Designing a minibinder against an EthD family reductase

The target is an EthD family reductase from an unclassified member of the Cyanobacteriota, and the sequence used may be only one domain of the protein.

Target sequence: MTVSFFAIYKVPADKAVFDAHYFGTHRQLAQAIPGLLDYRINRVVASQMGESDLHMIVELVFESHSALKAAMASPQAKVAAQDVLKFGGEVVRFYVTEPASGPVI

The site combines a helical stretch of the target, from H65 to K86, with the loop residues G89 and E90 and the strand residues F5, F94, Y95 and V96. The binder has 74 residues, arranged as two helices and a short tail.

Starting binder: QKKKKKKKKDENEEFYEAALEIFKEFLEDFYEKYKKIKKKNKNNPEESKEELKKLKKEFKKLVKLYVFLFSLDV

Predicted starting complex, target first:
Amino acid sequence: MTVSFFAIYKVPADKAVFDAHYFGTHRQLAQAIPGLLDYRINRVVASQMGESDLHMIVELVFESHSALKAAMASPQAKVAAQDVLKFGGEVVRFYVTEPASGPVI
Amino acid sequence: QKKKKKKKKDENEEFYEAALEIFKEFLEDFYEKYKKIKKKNKNNPEESKEELKKLKKEFKKLVKLYVFLFSLDV
């Protein structure tokens, strides 16, 4: 079963500055993380109740928990983590998820 | 069973060795930045205070993220 590492960003002080750094620098660092099966970047463009408190929802997909752990121990993940905490540390939250297949745990 | 245990054991050893190196690098990077801030602001302790506060905050978040990641059971 795949495992996903999510980085979910609240609205930063300046969206344009955030996006310029994310797409100009951070994306390249994240793409270098070993074992990455997929890398999904979703900009939040609408919310039901007016302006969203979230700006961007990012998912890194790995083959397994072991693959995620190995990836996060890599020098490439270290560089990416240091970068995200510099430009986005005030607005980012991290989650690890598994595919949900039913009501059983 | 032996195959699974052998693979998991070898991967775990490599994983913990890499984790140790990463935390060492985090501490070294923190210390170098701390020294830089102290040198830069010898004559401006209030600015040193603010820079150190930011540095500590970033370091805490980085360590918390990696403690979380390395504490996950597989």

At the start, the binder's first helix lies against target K69, A73 and K78, while its second reaches across the target's helical stretch to the strands. All structures and effects described here come from computation, and none was measured in an experiment. Each round mutates the best design so far and is compared with it.

1. Y66Q is predicted to impair binding. Y66, in the binder's second helix, packs against target M72 and A81 and hydrogen-bonds to the backbone of M72, A77 and K78. Glutamine can also form hydrogen bonds, but it is shorter and has no ring, so it probably cannot fill the same space. The mutant has no reliable docked structure in which to check this, and it is dropped.

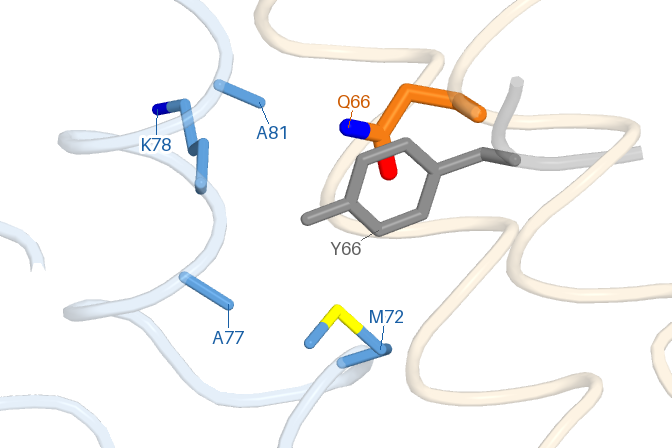
Y66Q near target M72, A77, K78 and A81, with the old side chain gray, the new one orange and target residues blue. Here and below, any dashes link polar atoms that lie close in one sampled model; the text goes by what most predictions agree on, which may be fewer bonds.

2. With L65F, computed binding goes down. Binder L65, in the second helix, rests on the target's strand residues F5 and F94. Phenylalanine is also hydrophobic, but its rigid ring may be too bulky here. That remains an inference, since the mutant cannot be placed with confidence. Leucine stays.

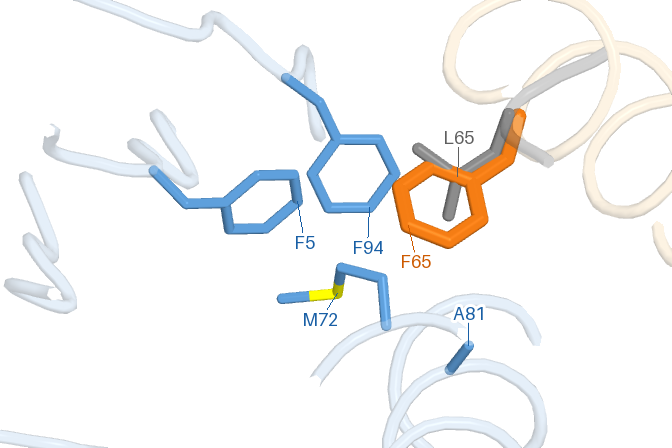
L65F with target F5, M72, A81 and F94.

3. F26I leaves computed binding about level. F26, in the binder's first helix, lies against target K78, which isoleucine only grazes. Meanwhile, binder I22 shifts from target A73 to K78, and binder D29 gains a salt bridge to K78. These neighbors may make up for the missing ring. The mutation is not kept.

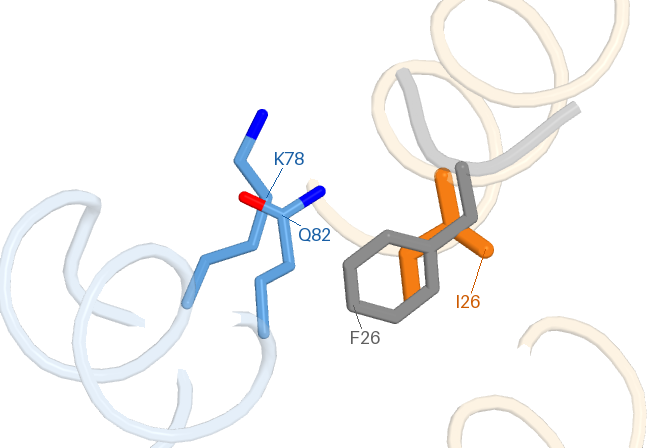
F26I with target K78 and Q82.

4. Under E25K+L62G+L69Y, the modelled interface deteriorates sharply, and no trustworthy binding arrangement emerges. Binder E25 forms a salt bridge with target K78, where lysine would bring like charges together. Binder L62 covers target A81, Q82 and L85, whereas glycine has no side chain and tends to weaken helices. Tyrosine is much larger than binder L69, which meets target F5 and M72. Any of these could be responsible, and all are discarded.

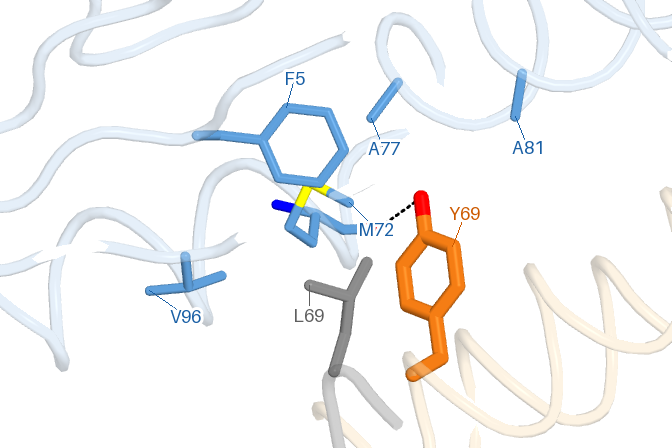
L69Y with target F5, M72, A77, A81 and V96.

5. F15W+E25Q+Y66F is expected to hurt binding badly. Tryptophan enlarges binder F15, which leans on target K69, and glutamine removes the charge that pairs binder E25 with target K78. Phenylalanine keeps the ring of binder Y66 but lacks its hydrogen-bonding hydroxyl. Even conservative-looking mutations can thus remove specific chemistry. The mutant's position is uncertain, the effects cannot be separated, and the set is dropped.

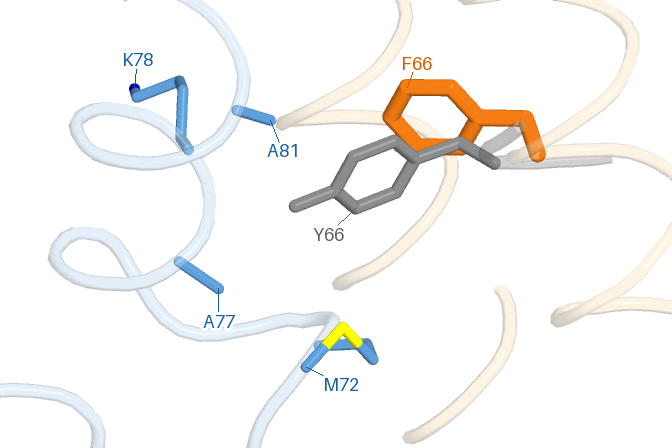
Y66F with target M72, A77, K78 and A81.

6. Computed binding falls steeply with E25S+D29T+Y66W. In the binder's first helix, serine cannot keep the salt bridge from E25 to target K78, and threonine replaces an aspartate that only brushes target Q82. Tryptophan puts a larger ring at binder position 66, beside target M72. No dependable complex is found, and nothing is kept. Every replacement of Y66 so far accompanies a loss, although only Y66Q was tested alone.

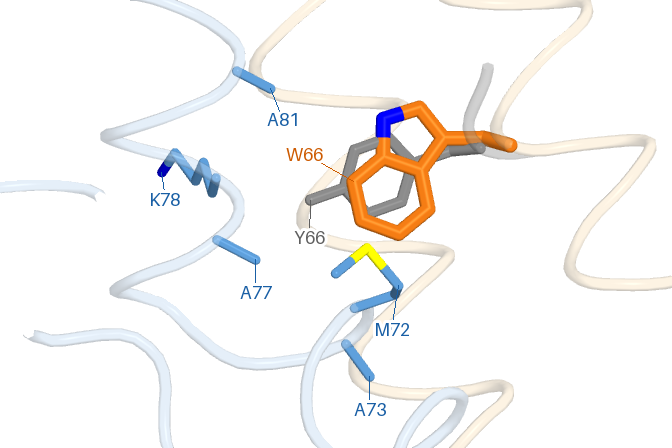
Y66W with target M72, A73, A77, K78 and A81.

7. K61V+L62Q+F70V is predicted to impair binding severely. Binder K61 lies along target L85 and G89, hydrogen-bonds to the G89 backbone and pairs with E90; valine can make neither polar interaction. Glutamine makes binder position 62 polar beside target A81 and L85, and valine shrinks binder F70, which covers target A73. With no convincing docked model, the cause stays unresolved, and these second-helix mutations are discarded.

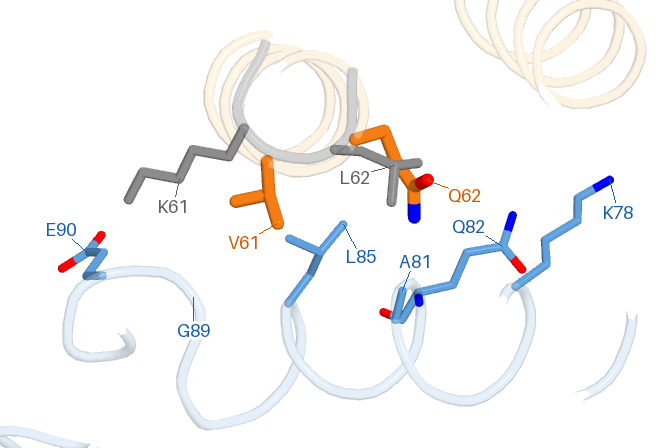
K61V and L62Q with target K78, A81, Q82, L85, G89 and E90.

8. E58R makes no clear difference to computed binding. E58, in the binder's second helix, hardly reaches target L85 and K86, while the longer arginine packs against both. Its positive charge near K86 may cancel the benefit of that packing. Glutamate stays.

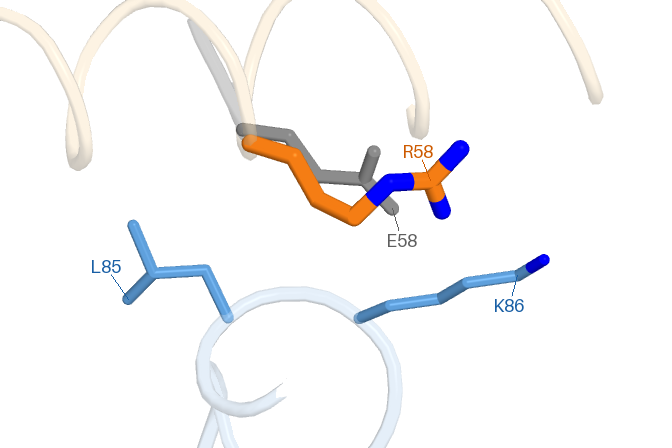
E58R with target L85 and K86.

9. With F26Y+F68L+L69P, the modelled interface deteriorates. Tyrosine adds a hydroxyl to binder F26 beside target K78, and leucine removes the ring that binder F68 sets on target V96. Proline at binder position 69 is a natural suspect, since it can distort the helix facing target F5 and M72. However, it is not tested alone, and the complex is too uncertain to inspect. The set is dropped.

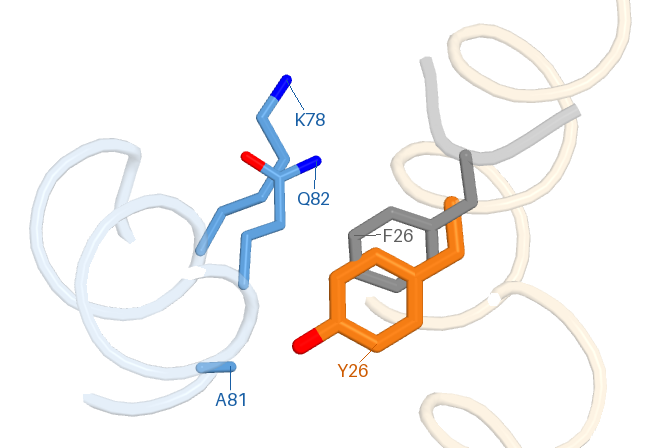
F26Y with target K78, A81 and Q82.

10. L69I is predicted to improve binding. Leucine at this second-helix position touches target F5 and M72; isoleucine keeps these contacts and also reaches target L68 and K69. Elsewhere, binder L65 gains packing against target M72, and binder D29 forms a salt bridge with target K78. The two side chains are isomers, so the gain probably reflects shape, with the branch nearer the backbone fitting this hydrophobic patch better. This becomes the best design so far.

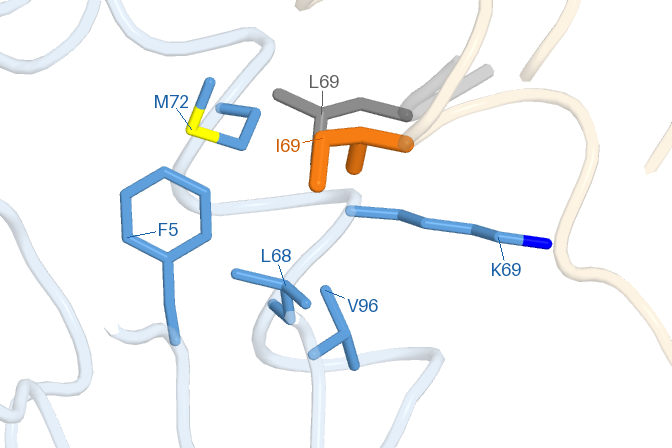
L69I with target F5, L68, K69, M72 and V96.

11. With V74N, computed binding is essentially unchanged. V74, at the tip of the binder's tail, has no stable contact in the best design so far, and asparagine adds a hydrogen bond to target K69. Such a bond at a chain end probably competes with water and yields little. Valine is retained.

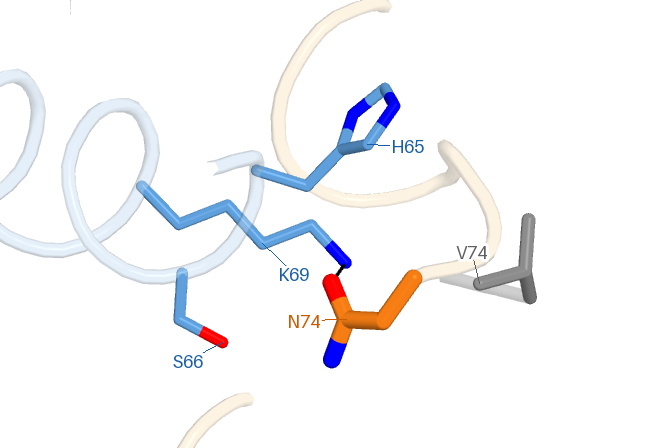
V74N with target H65, S66 and K69.

12. Computed binding goes up with K33E+K61Q. Binder K33, in the first helix, places a positive charge near target K86; glutamate removes that repulsion without making a lasting contact itself. Binder Q61 keeps the lysine's packing on target L85 and G89 and its hydrogen bond to the G89 backbone, but gives up the salt bridge to E90. Binder E58 now pairs with target K86. Less positive charge near K86 is a plausible explanation, though neither mutation can be credited alone. Both are carried forward.

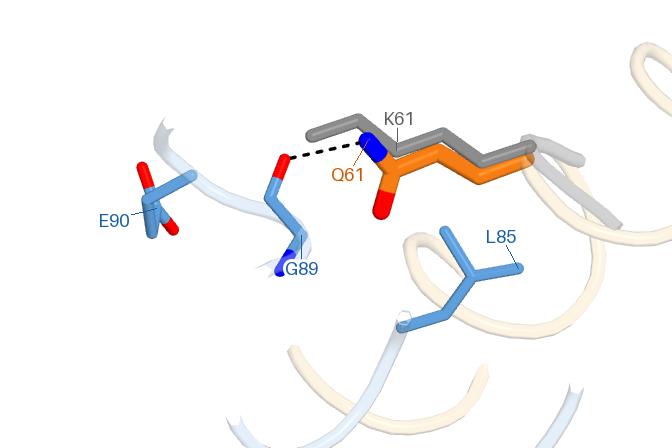
K61Q with target L85, G89 and E90.

13. E46K+S71T+V74N is predicted to be roughly neutral. Binder positions 46 and 71, both in the second helix, make no persistent contact before or after. In the tail, asparagine trades the valine's present contact with target H65 for a hydrogen bond to target K69. As in round 11, that bond brings no evident benefit, and the set is not adopted.

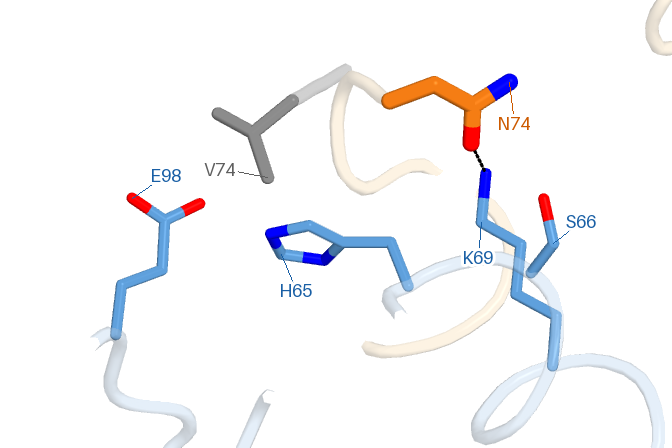
V74N with target H65, S66, K69 and E98.

14. The modelled interface is about as good with K36E+L55A+D73P as without. Binder positions 36 and 55 do not engage the target in either form. In the tail, proline skims target H65 and K69, where aspartate had no steady contact, and binder F70 gains packing against target K69. These small additions give no net advantage, so none of the mutations is kept.

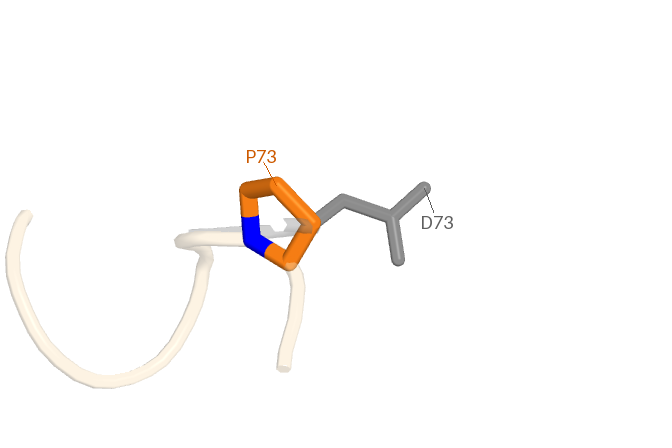
D73P, with no target residue close enough to be drawn.

15. K54Y+F68L+V74P is expected to hurt binding. Binder K54 scarcely reaches target K86, while tyrosine hydrogen-bonds to its backbone. Leucine, however, loses the packing of binder F68 on target V96 and only brushes F94. Proline likewise trades the packing of binder V74 on target H65 for glancing contacts with H65 and K69. The lost packing seems to outweigh the new bond, and the set is dropped.

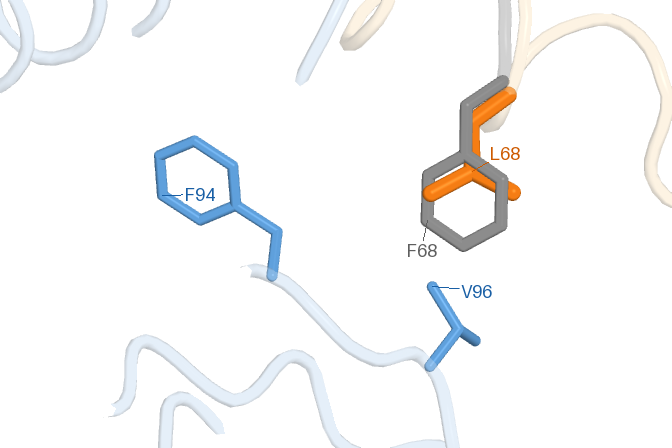
F68L with target F94 and V96.

16. With A18T+D29Q+D73P, the modelled interface improves. Binder position 18, in the first helix, only grazes target A73 with either side chain. Binder Q29 keeps the aspartate's hydrogen bond to target Q82 but loses its salt bridge to K78, and binder P73 again skims target H65 and K69. Elsewhere, binder E11 gains a hydrogen bond to target S66, and binder F68 and F70 pack against target F94 and K69, respectively. Binder Y66 loses its bond to the target's K78 backbone. The binder may be settling differently, but the mutated residues' own contacts do not explain the gain. All three mutations are carried forward.

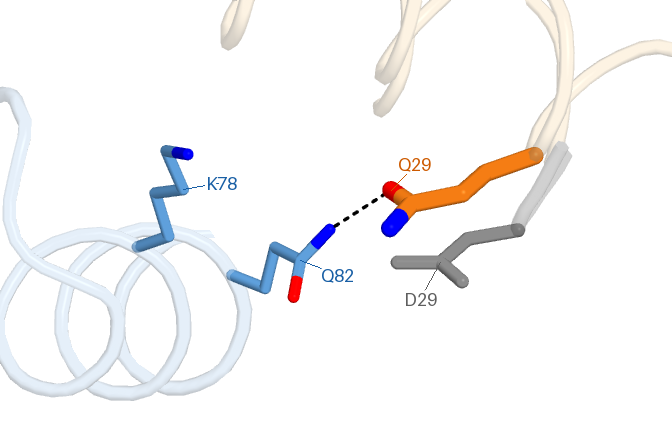
D29Q with target K78 and Q82.

17. N12R+N41Y+F68T sends computed binding far down. Arginine loses the faint contact of binder N12 with target K69, and binder position 41 makes no steady contact either way. Binder F68 by now spans target F94, Y95 and V96, and the small, polar threonine holds none of them. Although binder I69 gains contact with target K69, binder E11, F70 and V74 lose contacts with target S66, M72 and K69, respectively. The missing ring is the likeliest cause, in line with rounds 9 and 15, though it is never removed alone. The set is discarded.

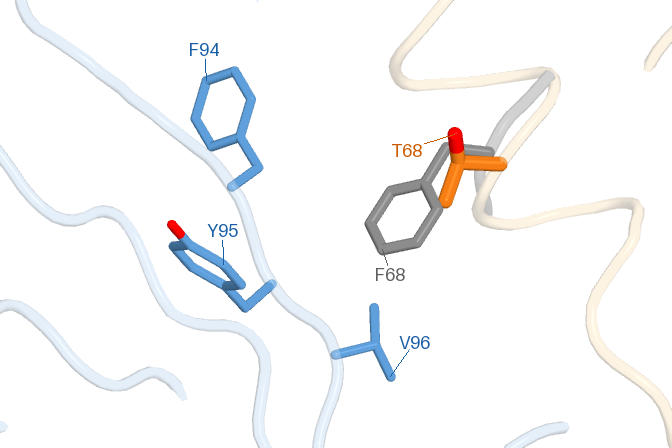
F68T with target F94, Y95 and V96.

18. D10K+F15D is predicted to impair binding. Binder position 10 has no stable contact with either charge. Binder F15 packs against target S66 and K69, and aspartate exchanges this for a salt bridge to K69. Binder I69 also loses target L68, and binder F70 loses target M72 and A73. The ion pair apparently cannot replace a ring that may help seat the neighboring hydrophobic residues. Neither mutation is kept.

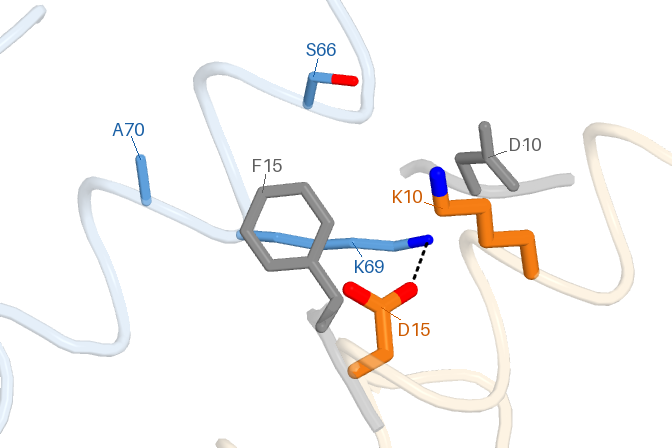
F15D and D10K with target S66, K69 and A70.

The best design overall is that of round 16, which carries A18T+D29Q+K33E+K61Q+L69I+D73P. Its interface is modelled with confidence, and its predicted binding is far better than that of the starting design.

Final binder: QKKKKKKKKDENEEFYETALEIFKEFLEQFYEEYKKIKKKNKNNPEESKEELKKLKKEFKQLVKLYVFIFSLPV

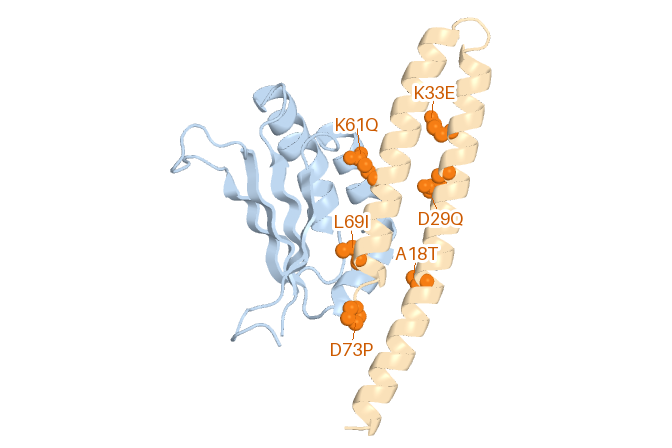
The whole final complex, with the target pale blue, the binder pale orange and side chains that differ from the start shown as orange spheres.

For this target, the predictions favor a closely fitted hydrophobic face on the binder's second helix. Binder L65 and I69 cover target F5 and M72, Y66 packs against M72 and hydrogen-bonds to its backbone, and F68 spans the target's F94 to V96 strand. Single mutations support leucine over phenylalanine at 65, tyrosine over glutamine at 66 and isoleucine over leucine at 69. Combined mutations suggest keeping rings at binder positions 15, 68 and 70, and leucine at 62 against target A81 and L85.

Around this core, the favored binder meets the target's lysines with acidic side chains, E25 for K78 and E58 for K86. Binder K57 pairs with target E90, while neutral Q29 and Q61 hydrogen-bond to target Q82 and the G89 backbone. Binder positions 26 and 74 tolerate some variation. The predictions argue against enlarging the core's leucines, placing proline or glycine in the contact helix, or trading aromatic packing for an extra polar bond. Positive charge near target K86 shows no advantage.